# Reading an antibody interface on the VAMP7A longin domain

The starting design is an antibody Fv that sits across a helix, a loop and a neighboring strand of its target, the longin domain of vesicle-associated membrane protein 7A from Dictyostelium discoideum.

Target sequence: ILYACVSYKGVCLVEHKIANGNFIDLARRLITKIPPTSKKIYTSENHNFHYISENDLAFLCLCHEKLGVQIPSEFLSDIRQQFIRSYGQSFSQNSPTATYDPFIRVL

Starting design: VH: QITLKESGPTLVKPTQTLTLTCTFSGFSRSDRDLGSSWIRQPPGKALEWLASITGEGLKQNNPSLKSRLTVTKDTSKNQVVLTMTNMDPVDTATYYCARDITDRVDLDALGIWGQGTLVTVSS VL: DIQMTQSPSSLSTSVGDRVTITCRASQDGNNYLAWYQQKPGKAPKLLIYATDKLQSGVASRFSGSGSGTDFTFTISSLQPEDVATYFCQQSGENSITFGQGTKLEIK

Folding the sequences together gives this model.
Amino acid sequence: ILYACVSYKGVCLVEHKIANGNFIDLARRLITKIPPTSKKIYTSENHNFHYISENDLAFLCLCHEKLGVQIPSEFLSDIRQQFIRSYGQSFSQNSPTATYDPFIRVL
Amino acid sequence: QITLKESGPTLVKPTQTLTLTCTFSGFSRSDRDLGSSWIRQPPGKALEWLASITGEGLKQNNPSLKSRLTVTKDTSKNQVVLTMTNMDPVDTATYYCARDITDRVDLDALGIWGQGTLVTVSS
Amino acid sequence: DIQMTQSPSSLSTSVGDRVTITCRASQDGNNYLAWYQQKPGKAPKLLIYATDKLQSGVASRFSGSGSGTDFTFTISSLQPEDVATYFCQQSGENSITFGQGTKLEIK
């Protein structure tokens, strides 16, 4: 997993990346367009963008296409479960800076 | 108001590669989003989605055809291009490009369509 | 991936009648189902998107409803210009899927 993030109503709450690149910029732009409840896989240049969203809470990861679909799907399900366990319903798009930084270890 | 037009060959031979171009016109000054989808329809049959590209350049290909399909965009020409390899007579269809009218991904509300172009694959 | 099954495949009825067409998805997807009208030799025309939202410029006699795997398209009072083929469309995680179509005729 090269990049992962958690967003709420189009605003990134927390993210983790291994390297900078233009595909991370694509992921950040995609986050602003995710519907409230959806899941999707997109591809760009040998990389896959996976996301799930429910009630405007979205989980996205970026990986190389050779990783397939199963590992990213399980990763997103797992981090969603952990995020909800850690924060419940007490998260906001206007939270103070670094509020969700402890979650980076999970990403 | 945005309009779409498909262009490319109307006759190809089996095994050849088809290249179709979707040209966008009528953009407002501030909107150059080329997000679009390619759909085909064999004569008298159902619509079949082929591939999509978002304004950001993110792509999806129909899994049953994905090894044959490439979709790209050229923002300087306001064009999206579909390439489909190894054409066969069963690929004879009208090919459309279409555009989502929403500002979200995954809604795929294709409200703007080109007129379509018939591509015949025969010897 | 998601397959869409429309019912009926054809329908013949009278001007003024209420028309109902259904679409069933093979598995739960998103609730962003669309309905299209297509006349011979023409590109499809979007009527309904996001399950129940009427596209701009489309007559109010057209409506949509449903959730999960079962979706319904309705013409409240059939008009002569409504003779066409109608299809649903839904997005899955890695695909866009159209129904096979319902041919609507007037007796």

Every structure and change in binding here is a prediction, not a measurement. Binder residues are marked HC (heavy chain) or LC (light chain) and numbered sequentially along each chain; unmarked residues are the target's.

HC L58 in CDR-H2 and HC V105 in CDR-H3 share a hydrophobic patch around L30 and Y42. HC K59 and LC E93 form backbone hydrogen bonds with the strand at T43 and I41, while HC D106 and HC D108 form salt bridges with K40. Each trial makes swaps in the template, the best design so far.

## The helix face

HC E56 lies against R29 and forms a salt bridge with K33, so what does HC E56Q do? Predicted affinity is about level, and the template stays. Glutamine keeps the R29 contact without the bridge, suggesting that this charge pair adds little.

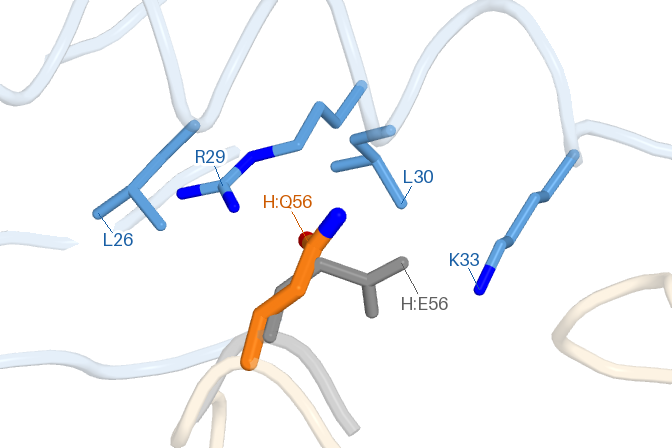
HC E56Q, with the old side chain gray, the new one orange, and target residues L26, R29, L30 and K33 blue. Throughout, dashed lines are the polar contacts of just the one model drawn; a bond that most other predictions lack is treated as absent in the text.

What about HC G55L/G57Q/V105L, where the first glycine has no stable contact, the second grazes T43 and S44, and the valine meets L30, K33, Y42 and Y51? This design is predicted to bind better and becomes the template. HC L55 reaches L26, R29, L30 and K33, HC Q57 meets L26, and HC L105 keeps the valine's partners. Covering the helix probably helps, though no swap is isolated.

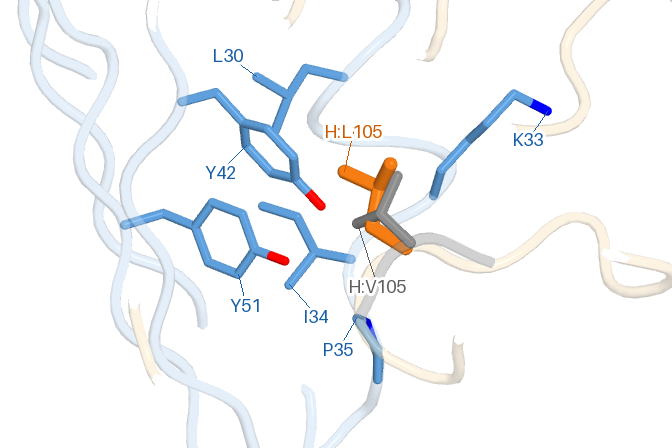
HC V105L among L30, K33, Y42 and Y51.

## The loop and its flanks

HC Q60 touches I41 and Y42, HC D106 engages P35, S38 and K40, and LC N30 skims T37. How does HC Q60I/D106W with LC N30S fare? It scores about even with the template and is dropped. Isoleucine rests on K40 and Y42, and tryptophan on P35 and P36, perhaps offsetting the lost polar bonds.

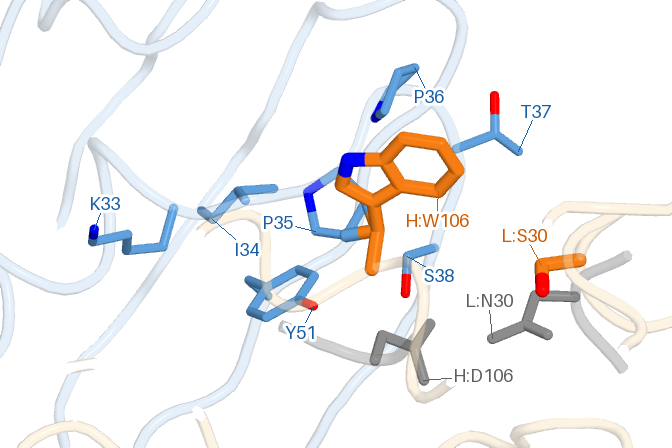
HC D106W and LC N30S near P35, P36, T37 and S38.

What if HC Q60W/L105W/D106T changes the same heavy-chain sites plus the leucine on the hydrophobic patch? Predicted affinity decreases. HC W60 meets K40 and Y42, but HC W105 leaves the patch for P36 and HC T106 has no lasting contact. Tryptophan may be too bulky for the leucine's place.

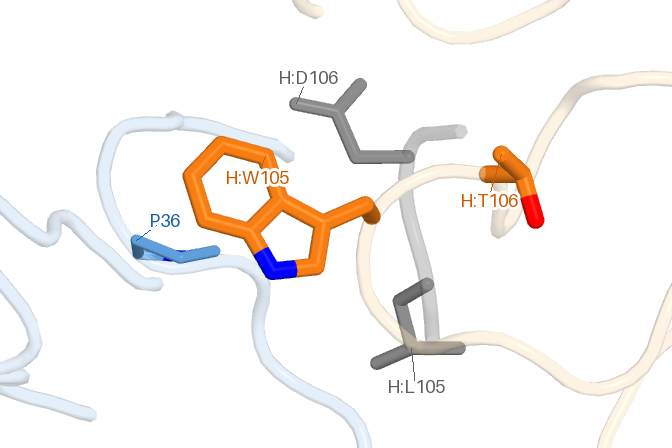
HC L105W/D106T near P36, with the old binder overlaid on the new pose.

LC Y32 leans on P35 and hydrogen-bonds to the T37 backbone. Does LC Y32M matter? Predicted binding hardly moves, and tyrosine stays. Methionine loses both contacts, but a new salt bridge from HC D103 to K33 may compensate.

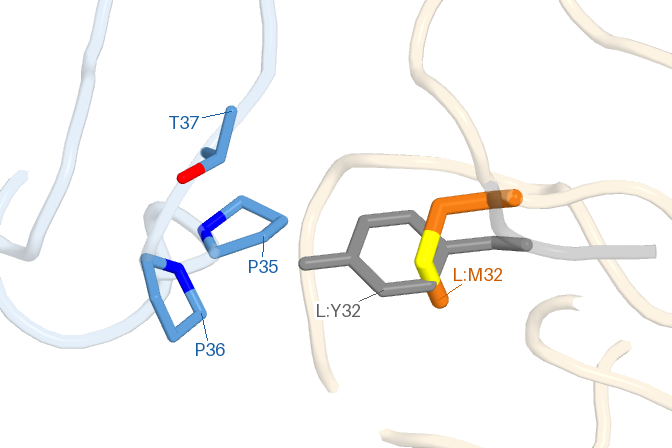
LC Y32M beside P35, P36 and T37.

What follows from HC Q57D/L105P with LC E93P, which replaces residues touching L26, the hydrophobic patch and K39 through I41, respectively? The result is a comparable predicted binder, and the template stands. HC D57 loses L26, HC P105 shifts to P35 and K40, and LC P93 keeps the I41 backbone bond. New contacts, including a restored bridge from HC E56 to K33, may balance the losses.

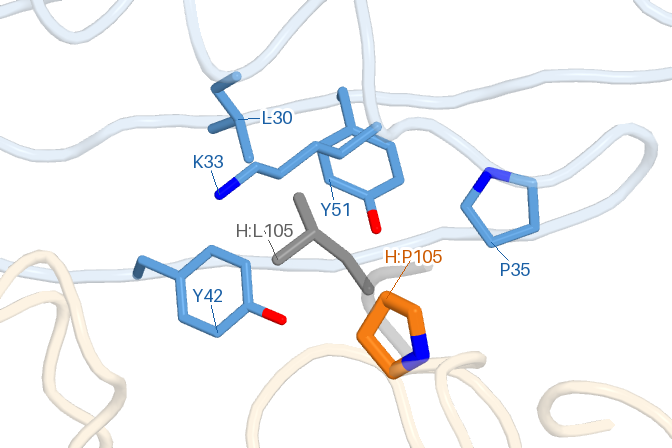
HC L105P with L30, K33, P35, Y42 and Y51.

HC L55 covers the helix, HC Q60 the strand and HC L105 the patch between them. What does HC L55H/Q60E/L105Q do? It scores far below the template. HC E60 gains a salt bridge with K40 and HC Q105 a hydrogen bond to Y42, but HC H55 loses the helix. The polar bonds seem a poor trade for the leucines' nonpolar contacts.

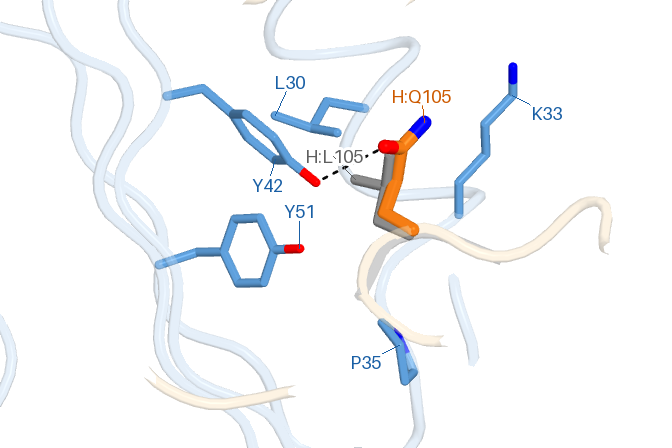
HC L105Q among L30, K33, Y42 and Y51.

## Along the strand

How does HC Q60Y/R104A with LC G92W fare, given that the glutamine touches I41 and Y42, the arginine K33, and the glycine's backbone K40? Predicted affinity decreases sharply. The antibody cannot be placed reliably on the target, so contacts offer no explanation.

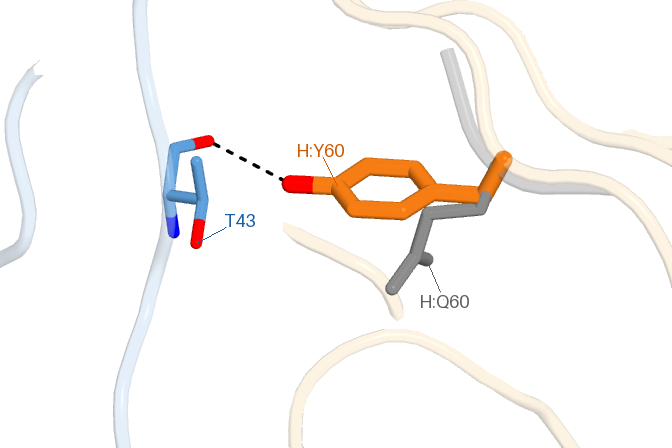
HC Q60Y near T43, with the old binder overlaid on the new pose.

LC E93 lies along K39, K40 and I41. What does LC E93P do alone? Predicted binding is essentially unchanged, and glutamate stays. Proline retains the K39 contact and the I41 backbone bond, so the acidic side chain appears dispensable.

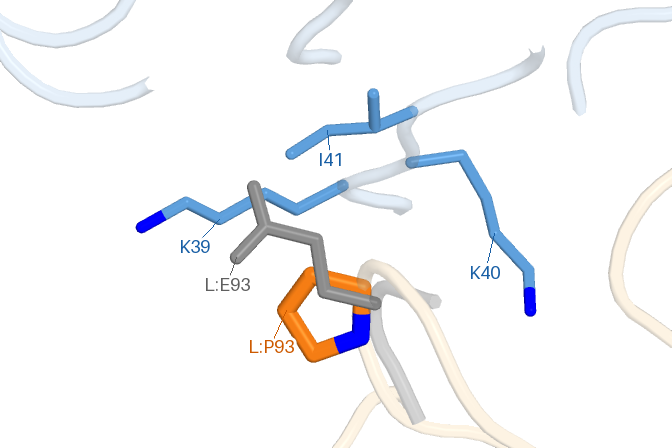
LC E93P beside K39, K40 and I41.

And HC Q60L with LC N30S/E93D, which alters both side chains beside I41 and the asparagine skimming T37? It roughly ties the template and is set aside. HC L60 meets K40 and Y42, LC S30 has no stable partner, and LC D93 trades the backbone bond for a K39 salt bridge. These changes may cancel out.

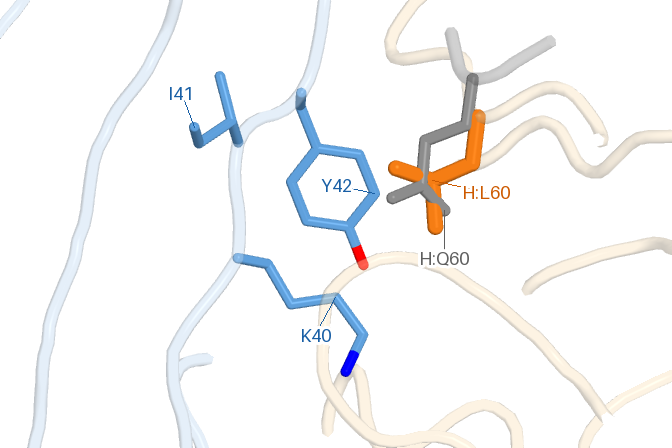
HC Q60L against K40, I41 and Y42.

What happens when HC L55H/K59T/Q60W replaces the helix-covering leucine and the residues bonded to T43 and I41? The design is a far poorer predicted binder. HC T59 keeps the T43 backbone bond and HC W60 meets K40 and Y42, while HC H55 again loses the helix. That loss is a likely cause, though the other swaps may contribute.

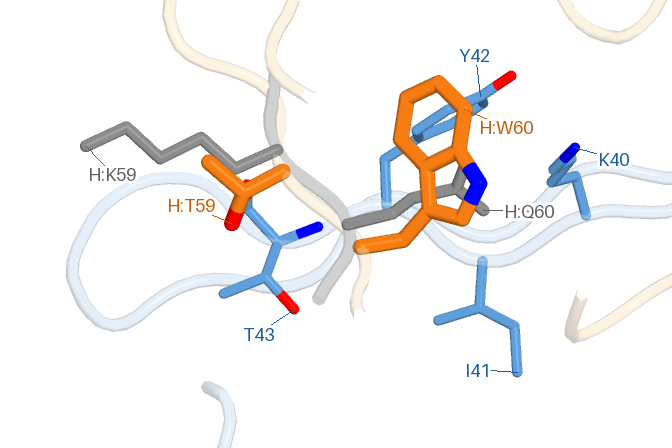
HC K59T/Q60W along K40, I41, Y42 and T43.

## Around the hydrophobic patch

HC T54 touches Y42. What does the larger side chain of HC T54W bring? Predicted affinity stays about the same, so threonine remains. Tryptophan still touches only Y42, and polar bonds gained elsewhere may offset contacts lost by HC L55 and HC L105.

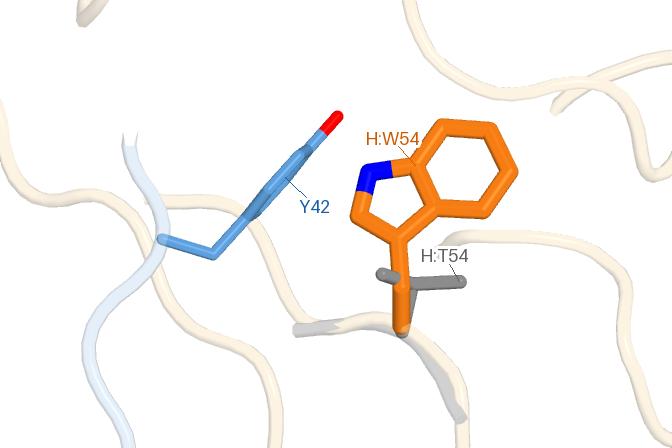
HC T54W beside Y42.

What if HC L55A/Q57G/L105V shortens the side chains on the helix and patch? This design is predicted to bind worse. Valine keeps most of the leucine's partners, but HC A55 and HC G57 no longer hold the helix, again suggesting that covering it matters.

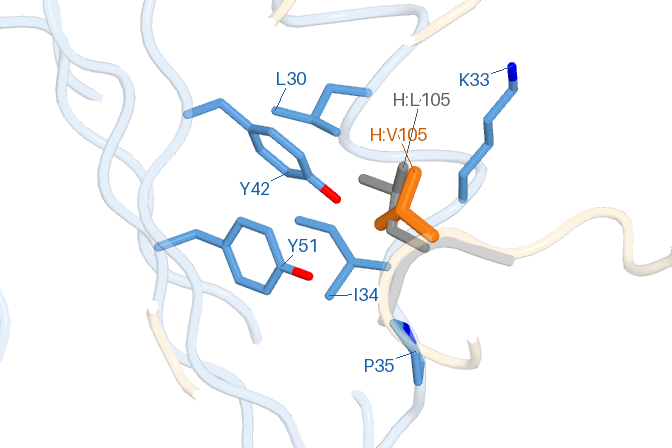
HC L105V among L30, K33, Y42 and Y51.

## The rim and its neighbors

HC S30 and HC L34 have no stable target contact, while HC R104 rests against K33. How does HC S30P/L34V/R104L compare? It scores slightly above the template and replaces it. HC L104 still meets K33 and the other two stay off the target, so the contacts leave this small gain unexplained.

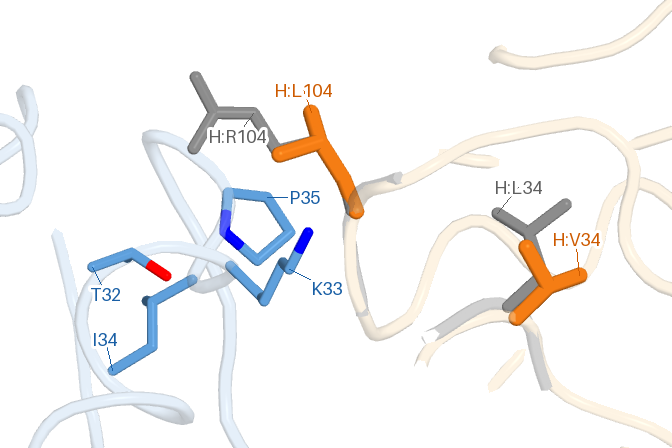
HC L34V/R104L with T32, K33, I34 and P35.

HC R32 has no lasting partner, HC Q57 touches L26, and LC E93 lines the strand. What comes of HC R32D/Q57F with LC E93P? Predicted affinity decreases. HC D32 bridges to R29 and HC F57 keeps L26, but LC P93 retains only its backbone bond. Since that proline was neutral alone on the earlier template, the heavy-chain swaps seem likelier causes, perhaps through lost CDR-H2 contacts with L26, L30 and Y42.

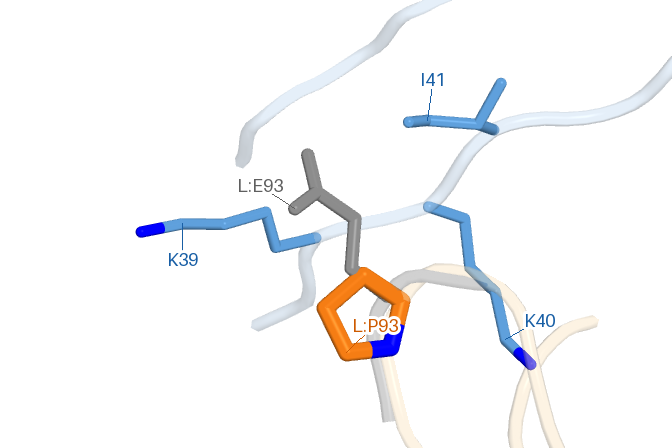
LC E93P along K39, K40 and I41.

What about HC P30S/L55P/L105P, which reverts a noncontacting proline and replaces the leucines on the helix and patch? It scores below the template. HC P55 loses the helix, HC P105 touches only K33, and HC D33 loses its salt bridges with R29 and K33. Proline at HC position 105 was tolerated in another combination, so losing HC L55 may matter more.

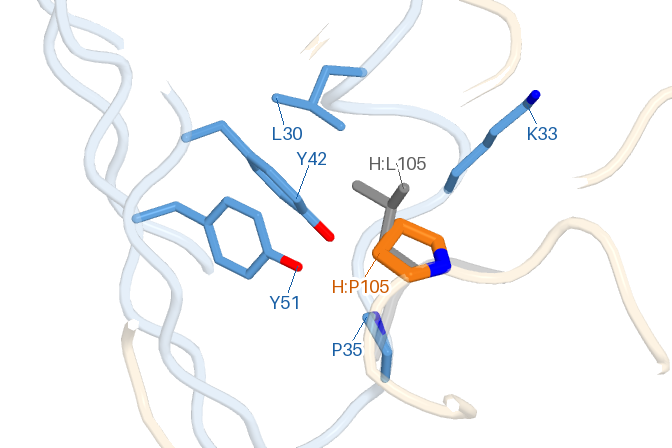
HC L105P near L30, K33, Y42 and Y51.

LC N30 only brushes T37. What does LC N30D change? Predicted affinity increases, and this becomes the template. Aspartate settles against T37, and HC L55 regains R29. The negative charge may suit a surface carrying K39 and K40, though it forms no salt bridge.

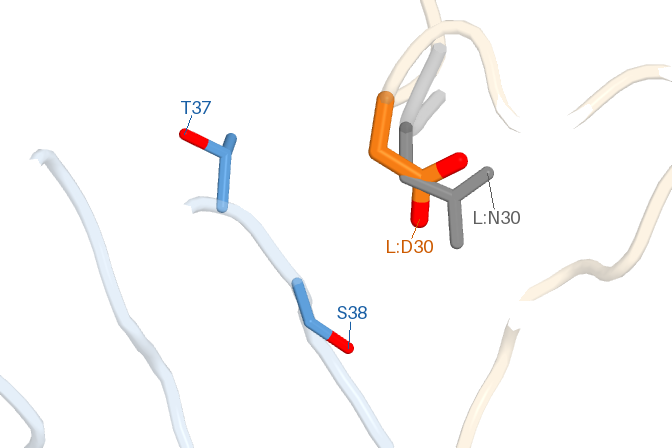
LC N30D beside T37 and S38.

## The whole interface

The best design carries HC S30P/L34V/G55L/G57Q/R104L/V105L and LC N30D. It is predicted to bind far better than the start, with a confidently modelled interface.

Final design: VH: QITLKESGPTLVKPTQTLTLTCTFSGFSRPDRDVGSSWIRQPPGKALEWLASITLEQLKQNNPSLKSRLTVTKDTSKNQVVLTMTNMDPVDTATYYCARDITDLLDLDALGIWGQGTLVTVSS VL: DIQMTQSPSSLSTSVGDRVTITCRASQDGDNYLAWYQQKPGKAPKLLIYATDKLQSGVASRFSGSGSGTDFTFTISSLQPEDVATYFCQQSGENSITFGQGTKLEIK

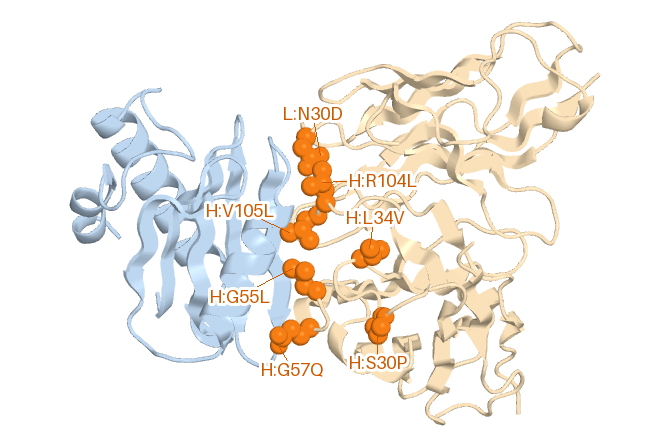
The final complex, with the target pale blue, the binder pale orange and side chains changed from the start as orange spheres.

The predictions favor leucines at HC positions 55, 58 and 105, covering the helix and the patch around L30 and Y42, with HC Q57 beside L26. Around that core they favor acidic side chains: HC D33 facing R29 and K33, HC D106 and HC D108 facing K40, and LC D30 at T37. Only the last has its benefit isolated by a single swap.

Along the strand, HC K59 and LC E93 bond through their backbones, and the latter tolerates other side chains. HC position 60 accepts glutamine, isoleucine or leucine, while aromatics and glutamate there appear only in poorer predicted binders, always alongside other swaps. With the same caution, the predictions argue against histidine, alanine or proline at HC position 55, against tryptophan or glutamine at HC position 105, and against giving up nonpolar cover of the helix to gain a salt bridge.